# Design review: a nanobody against a STAS domain-containing protein from Nocardioides

A cysteine sits at the centre of this site, where a helix of the target gives way to a loop. It is small and only weakly polar, its neighbours are mostly greasy, and its backbone can still take part in hydrogen bonds. A binder here has to cover an oily surface while satisfying a few polar groups. The target is a STAS domain-containing protein from Nocardioides, and the sequence shown may be one domain of it. The binder is a nanobody.

Every structure and every binding outcome below is a computer prediction; nothing here was measured.

Target sequence: MQERPLSSAYDPDTRTLAFSGTVDETSLDVFRADIAAAGTPVVIDLSDVDYFPSVAIAALIGATRSDDGSASSELLAAEGTVAQRVLRICGLPHRTS

Starting nanobody: QVQLVESGGGLVQPGGSLRLSCVASGFTLSDDIINWFRQAPGKEREFVAGVILLENAPYYADSVKGRFTVSRDDAKNTVYLQMNSLKPEDTGVYYCKRFDEDTDTELWGQGTQVTVSS

In silico complex, binder last:
Amino acid sequence: MQERPLSSAYDPDTRTLAFSGTVDETSLDVFRADIAAAGTPVVIDLSDVDYFPSVAIAALIGATRSDDGSASSELLAAEGTVAQRVLRICGLPHRTS
Amino acid sequence: QVQLVESGGGLVQPGGSLRLSCVASGFTLSDDIINWFRQAPGKEREFVAGVILLENAPYYADSVKGRFTVSRDDAKNTVYLQMNSLKPEDTGVYYCKRFDEDTDTELWGQGTQVTVSS
């Protein structure tokens, strides 16, 4: 029992979608679907994620990319966490806490 | 042994162009993330651009967006950084880097110097 399943919670008052647990190849479709359902712009909070592989970065790029120059979603990851480390290593802009 | 080797740096005038190459040996580029970083004298390394190879999904720092383009040539096991409209602020040593998820390690190249000066 080393990994929590992926789950998310959306707070409409702050437009924050917070993920917890594991993003991997088996949960990646759910990860993308939850992001899409929250709409844009949204703050994607990855602070409670236990595992964040490089393929998950592609889903974040899609969510944070603006085709028409409009506001894009923002990434949040608490400093020193698993996802924050991956975002930092890959150079993806994000806010820390 | 695995390594990344950068090339293509040099001296160029403002407004000019350079294309950097990052050649991988000892492994095949497939589902890796390849990044370009740069370091100016007396400053920290800063992110320039990256690409998620499996998705062919490039991404860029705001300071280079629209001027730099990442591409790849699978037959040559190479990632490129096309740098257009170069500015003096782009001066620095450019590194390519691979993040290896299997070993949770970074592999850095040795760097190539880019100097934008009149």

Residue numbers simply count along each chain as shown, so they do not follow an antibody numbering scheme.

The cysteine is target Cys90. In the starting model, binder Ile33 and Asn35 (CDR1) and Tyr59 (CDR2) all rest against it, and the side chains of Asn35 and Tyr59 also hydrogen-bond to its backbone. Binder Ile52 and Glu55 (CDR2) cover target Ala58, with Ile52 reaching Ile57 too. From CDR3, Lys97 hydrogen-bonds to the backbone of target Ile89, Phe99 and Glu106 lie against that residue's side chain, Glu101 hydrogen-bonds to target Ser54, and Asp104 forms a salt bridge with target Arg85. Framework residue Phe47 touches target Gly91.

Each candidate below is compared with the template, meaning the best design so far.

1. The first candidate carries Ala57Val, in CDR2. Engagement of the target by this variant is predicted to intensify, and the edit joins the template. Alanine at 57 makes only marginal contact with target Ile61. Valine lies against both Ile61 and Ala58. A likely reason is size: the slightly larger nonpolar side chain covers more of a nonpolar patch.

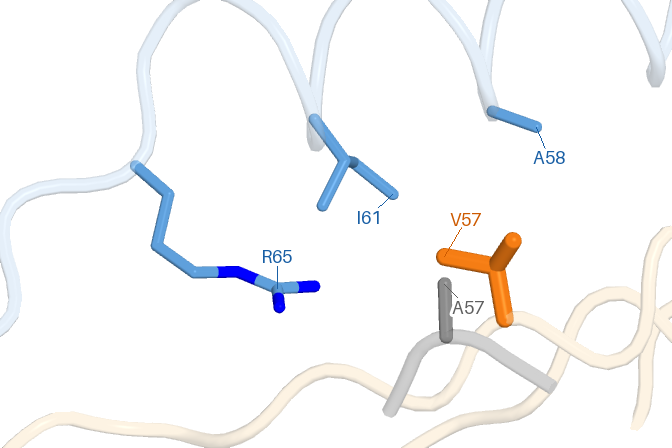
Ala57Val beside target residues Ala58, Ile61 and Arg65, with the old side chain in gray, the new one in orange and the target's residues in blue. Dashes in these pictures mark polar contacts in a single prediction; the text follows the consensus of the predictions, so the two can differ.

2. The next candidate carries Phe99Arg, in CDR3. The predicted verdict on this edit is reduced binding, and the template keeps Phe99. Phenylalanine rests against target Ile89. Arginine still reaches Ile89 and adds target Val86, so the contacts alone do not explain the loss. Charge may: arginine brings a positive group to a largely nonpolar patch that also has target Arg85 nearby.

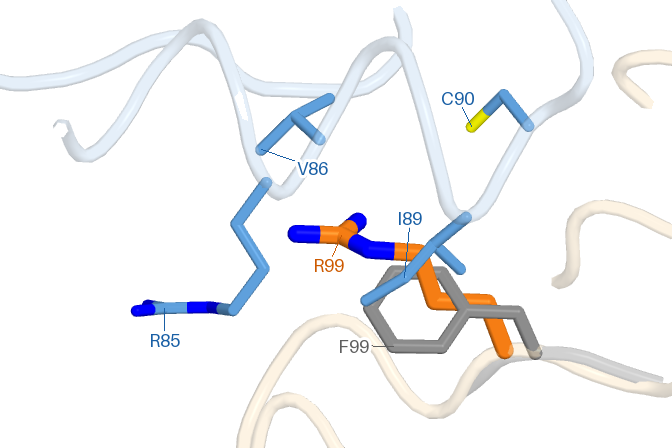
Phe99Arg with target residues Arg85, Val86, Ile89 and Cys90.

3. Asp104Ile, also in CDR3, comes next. In terms of binding the target, it presumably makes the binder about on par with the template, which stays as it was. Aspartate holds target Arg85 through a salt bridge. Isoleucine gives that up, but its backbone hydrogen-bonds to Arg85 and its side chain lies against Arg85 and Val86. Elsewhere, Ile52 and Phe99 gain nonpolar contacts, while Asn35 loses its hydrogen bond to the backbone of Cys90. The new nonpolar contact plausibly offsets the lost charge pairing.

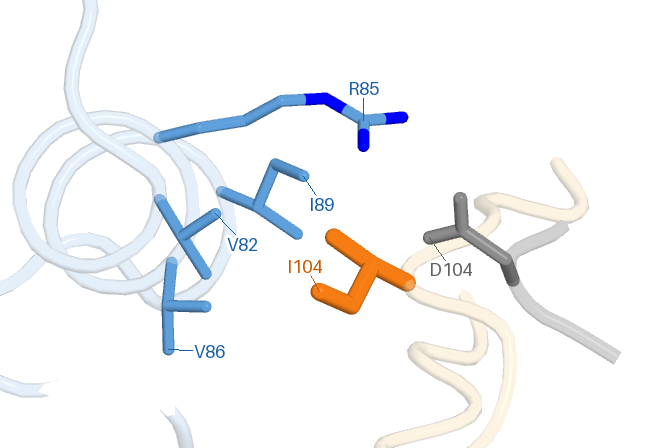
Asp104Ile with target residues Val82, Arg85, Val86 and Ile89.

4. Ile33Pro alters CDR1. Recognition of the target is predicted to be far poorer than in the template, so Ile33 remains. Isoleucine lies against target Ser54 and Cys90. With proline, the model offers no reliable placement of the binder, and so no contacts to compare. Proline's ring restricts the backbone and could disturb the loop, though the prediction does not show that directly.

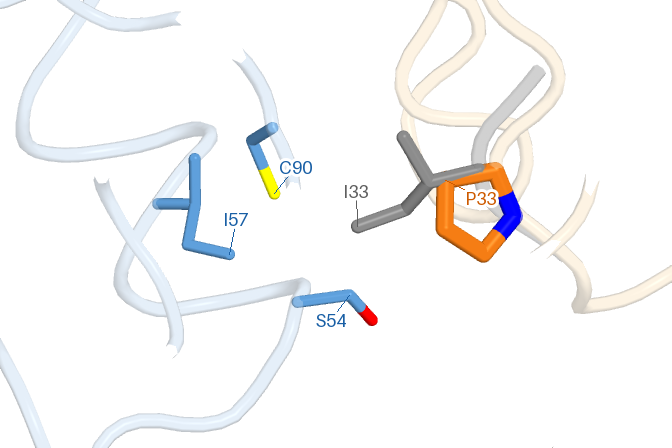
Ile33Pro laid onto the earlier design's pose, near target residues Ser54, Ile57 and Cys90.

5. Ile33Lys tries a different side chain at the same CDR1 position. The likely effect is that binding gets much weaker, and the template again stays unchanged. The isoleucine contacts with target Ser54 and Cys90 are the ones at stake, and once more the variant has no dependable modelled placement. Lysine would put a positive charge where a nonpolar side chain had been, which is a plausible cost at this spot.

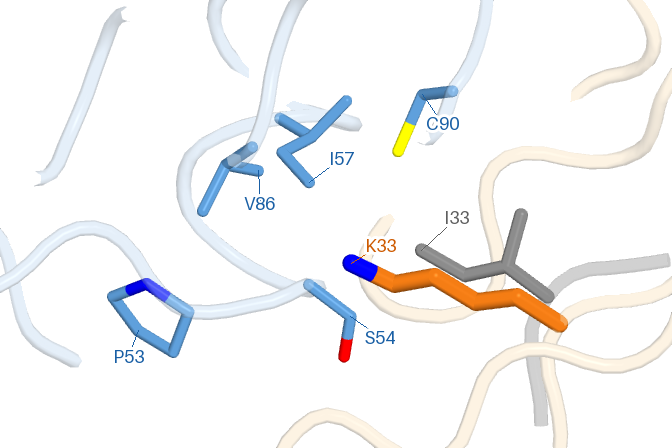
Ile33Lys laid onto the earlier design's pose, near target residues Pro53, Ser54, Ile57, Val86 and Cys90.

6. Phe99Trp returns to CDR3. Engagement of the target is predicted to intensify, and tryptophan enters the template. Where phenylalanine touches only target Ile89, tryptophan lies against Val86, Ile89 and Cys90. The larger aromatic surface probably helps by covering more of this nonpolar patch without adding a charge.

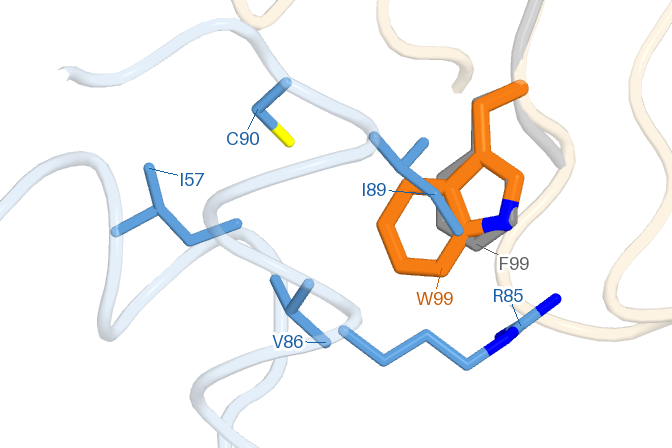
Phe99Trp with target residues Ile57, Arg85, Val86, Ile89 and Cys90.

7. Asn35Ile is an edit in CDR1. The predicted verdict is improved binding, and the template takes it up. Asparagine both touches target Cys90 and hydrogen-bonds to its backbone. Isoleucine keeps the contact and drops the hydrogen bond. Elsewhere, the backbone of binder Pro58 gains a hydrogen bond to target Arg65, and Lys97 now also lies against Ile89. A nonpolar side chain may simply suit the surroundings of Cys90 better than a polar one.

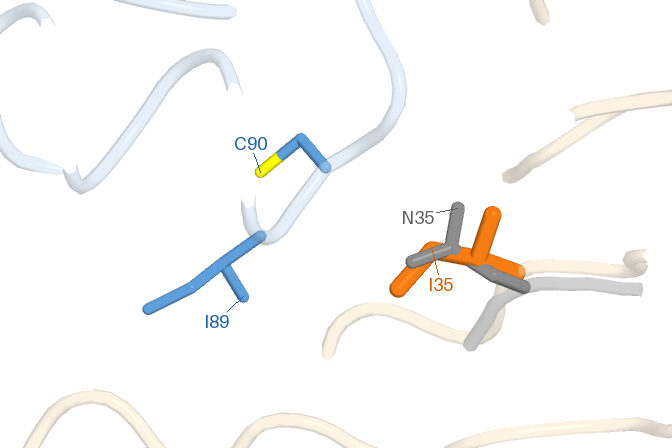
Asn35Ile with target residues Ile89 and Cys90.

8. Thr105Ile sits in CDR3, between Asp104 and Glu106. In terms of binding the target, it presumably leaves the binder about on par with the template, which does not change. Neither threonine nor isoleucine has a lasting contact with the target. The model does lose the contact between binder Ile33 and target Ser54, with no clear penalty. With no partner within reach, the added nonpolar bulk has little to act on.

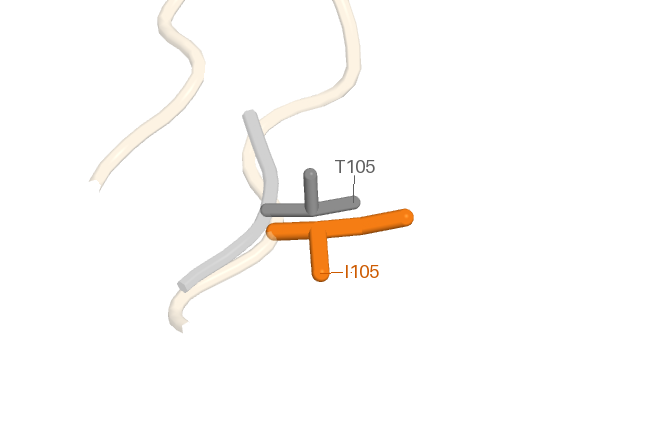
Thr105Ile, with no target residue close enough to be drawn.

9. Ser30Gly, in CDR1, removes a small polar side chain. Recognition of the target is predicted to be about equal to that of the template, which keeps serine. Neither residue makes a steady contact with the target, and no other contact changes. The side chain at 30 appears to be a bystander in this interface.

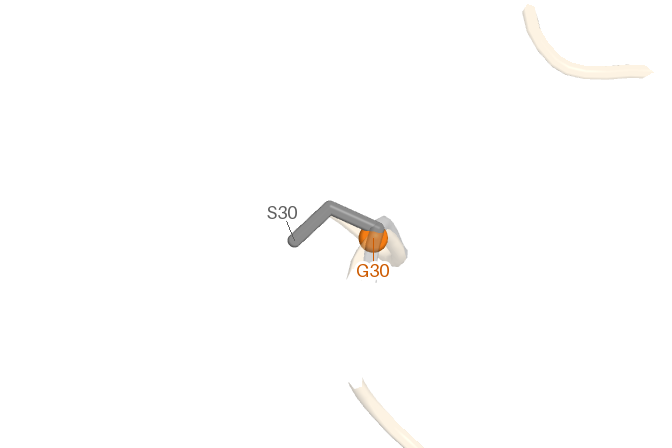
Ser30Gly, with no target residue close enough to be drawn.

10. Tyr59Ser changes a CDR2 residue. The likely effect is that binding gets much weaker, so the template retains tyrosine. Tyr59 spans target Ile61, Cys90 and Leu92, and its side chain hydrogen-bonds to the backbone of Cys90. With serine, the binder has no trustworthy modelled placement. Serine is polar but small, and probably cannot replace the broad aromatic surface.

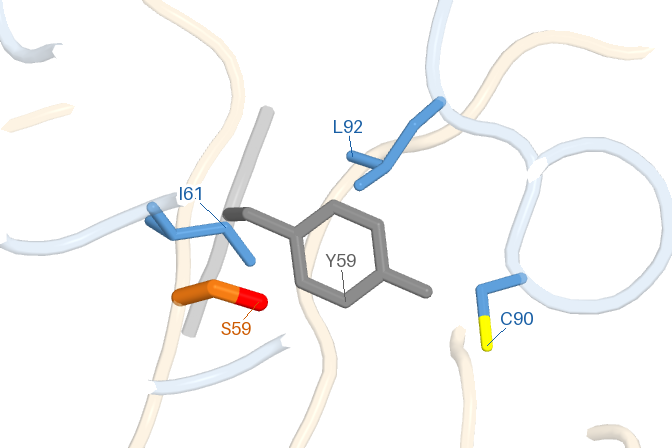
Tyr59Ser with target residues Ile61, Cys90 and Leu92.

11. Asp31Asn, in CDR1, removes a negative charge. Engagement of the target is predicted to persist about unchanged, and the edit is not carried forward. Neither side chain has a steady target contact. The hydrogen bond from the backbone of Pro58 to target Arg65 disappears, yet the outcome hardly moves. Charge at position 31 seems to matter little, plausibly because it has no close partner.

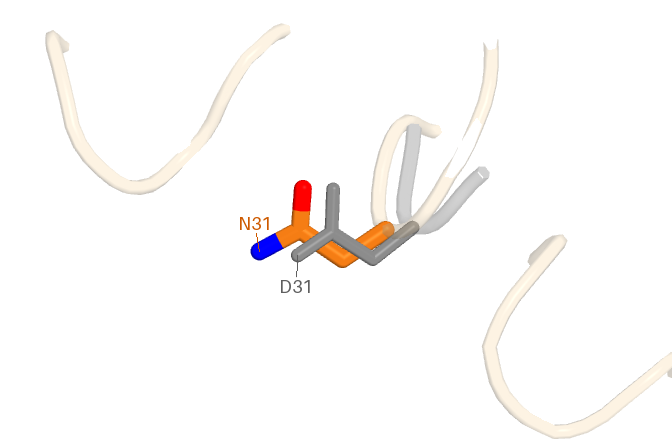
Asp31Asn, with no target residue close enough to be drawn.

12. Ile33Val goes back to CDR1 with a milder change. The predicted verdict is essentially unchanged binding, and isoleucine stays in the template. Valine makes only light contact with target Ser54 and Cys90, where isoleucine rests more firmly. Trp99 meanwhile gains contact with Ser54. Valine is a little smaller but still nonpolar, which may be why the position tolerates it.

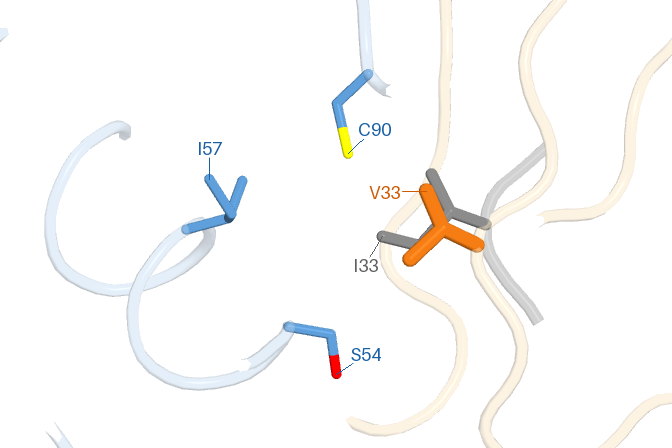
Ile33Val with target residues Ser54, Ile57 and Cys90.

13. Asp104Tyr tests an aromatic residue in CDR3. In terms of binding the target, it presumably makes the binder inferior to the template, which keeps aspartate. The salt bridge with target Arg85 is lost. Tyrosine only grazes target Tyr51, Phe52, Val82 and Val86, and Trp99 loses its contact with Val86. Those light touches probably do not repay the lost charge pairing.

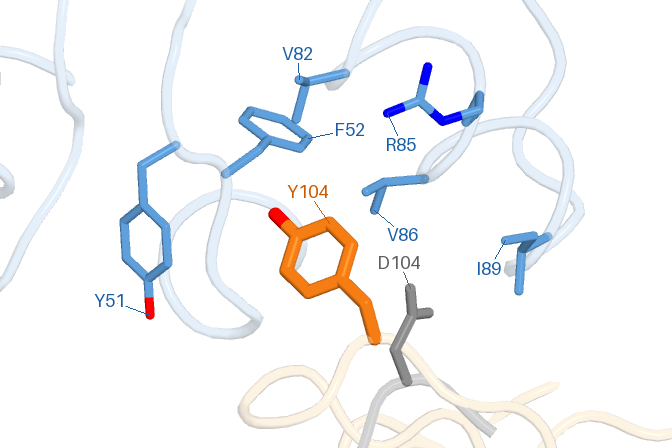
Asp104Tyr with target residues Tyr51, Phe52, Val82, Arg85, Val86 and Ile89.

14. Val57Trp enlarges the CDR2 side chain introduced earlier. Recognition of the target is predicted to be far poorer than in the template, and valine stays. Valine contacts target Ala58 and Ile61. Tryptophan keeps Ile61, exchanges Ala58 for Gly62, and still falls well short. The contact list does not account for so large a drop; tryptophan's bulk may be too much for this spot.

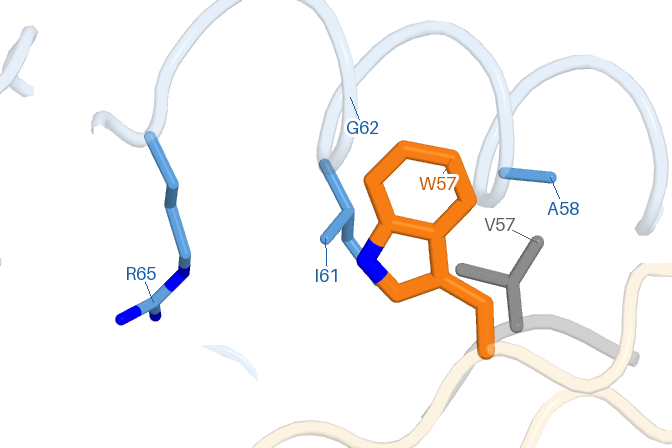
Val57Trp with target residues Ala58, Ile61, Gly62 and Arg65.

15. Ile52Arg places a charged side chain in CDR2. The likely effect is that binding gets much weaker, and the template keeps isoleucine. Ile52 rests on target Ser54, Ile57 and Ala58. Arginine hydrogen-bonds to Ser54 and touches Ser54 and Val55, but leaves Ile57 and Ala58. Binder Glu55 also loses target Val55, Val57 loses Ala58, and the hydrogen bond between the Pro58 backbone and Arg65 goes. One new hydrogen bond probably cannot pay for a charge placed on a nonpolar surface.

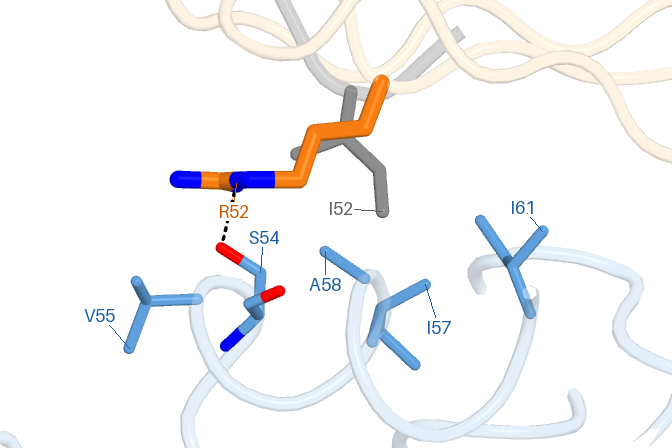
Ile52Arg with target residues Ser54, Val55, Ile57, Ala58 and Ile61.

16. Asp104Ser replaces the CDR3 acid with a small neutral residue. Engagement of the target is predicted to wane, and aspartate is retained. The salt bridge with target Arg85 gives way to a faint contact with the same residue. Serine has neither the charge to pair with arginine nor much nonpolar surface to offer instead, which fits the loss.

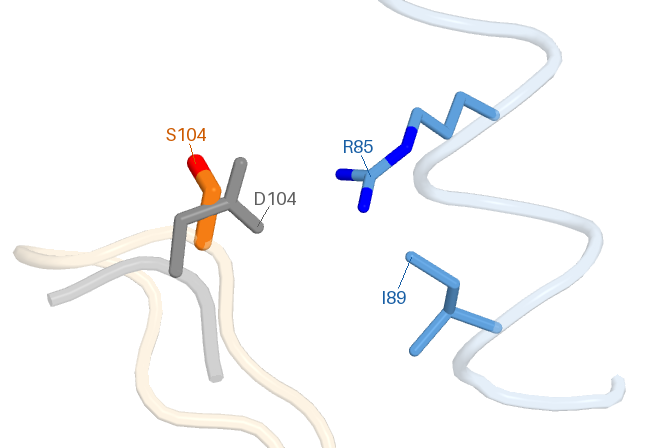
Asp104Ser with target residues Arg85 and Ile89.

17. Tyr59Leu puts a nonpolar, non-aromatic residue in CDR2. The predicted verdict is greatly reduced binding, and the template is unchanged. Leucine holds on to target Ile61 but loses Cys90, Leu92 and the side-chain hydrogen bond to the Cys90 backbone. The hydrogen bond from the Pro58 backbone to Arg65 also vanishes. Greasiness alone does not seem to be enough here.

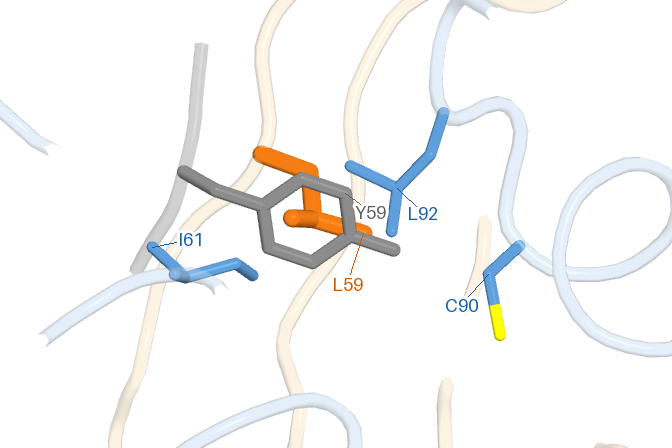
Tyr59Leu with target residues Ile61, Cys90 and Leu92.

18. Tyr59His keeps an aromatic ring and a polar group at the same position. In terms of binding the target, it presumably makes the binder far inferior to the template, which keeps tyrosine. Histidine still touches target Ile61 and Leu92 and still hydrogen-bonds to the backbone of Cys90, but it no longer lies against Cys90 itself. Ile33 also loses Ser54. Histidine's smaller ring may cover too little, though the surviving contacts leave the size of the drop only partly explained.

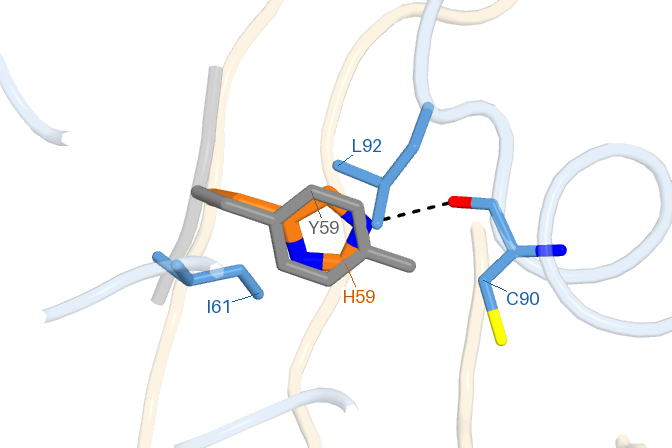
Tyr59His with target residues Ile61, Cys90 and Leu92.

The best design is therefore the starting nanobody with Ala57Val, Phe99Trp and Asn35Ile, and it is predicted to bind far better than the start.

Final nanobody: QVQLVESGGGLVQPGGSLRLSCVASGFTLSDDIIIWFRQAPGKEREFVAGVILLENVPYYADSVKGRFTVSRDDAKNTVYLQMNSLKPEDTGVYYCKRWDEDTDTELWGQGTQVTVSS

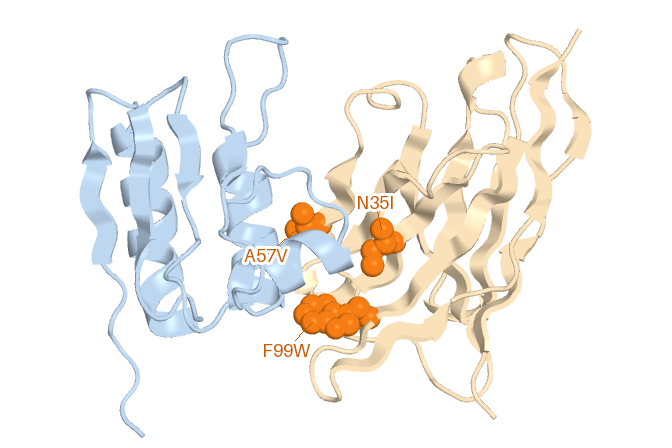
The whole final complex, with the target in pale blue, the binder in pale orange, and the side chains that differ from the start as orange spheres.

What this target wants, as far as the predictions show, is a mostly nonpolar binding face with a few well-placed polar contacts. The centre lies around target Cys90. There the predictions favor tyrosine at binder position 59: serine, leucine and histidine all fall far behind, so neither polarity, greasiness nor an aromatic ring is sufficient alone. Position 35 favors isoleucine over asparagine, even at the cost of a hydrogen bond. Position 33 accepts isoleucine or valine, while proline and lysine are both predicted to be very costly.

Over target Ala58 and Ile61, position 57 favors a modest nonpolar side chain: valine improves on alanine, and tryptophan overshoots badly. Position 52 favors isoleucine, and the one charged replacement tried there does poorly. Near target Val86 and Ile89, position 99 favors a large, uncharged aromatic residue, with tryptophan ahead of phenylalanine and arginine behind both.

At target Arg85, aspartate at position 104 is a sound choice but not the only one. Isoleucine comes out about level, although it was tested before tryptophan and isoleucine were in place at 99 and 35; tyrosine and serine, tested after, do worse. Glu101, which hydrogen-bonds to target Ser54, and Lys97, which hydrogen-bonds to the backbone of Ile89, keep those roles in the final model, but neither was varied, so their importance remains untested.

The single changes tried at positions 30, 31 and 105 make little predicted difference, so these sites offer little leverage on binding. The main things to avoid are positive charge at 33, 52 or 99, excess bulk at 57, and any trade of Tyr59 for a residue that does only part of its job.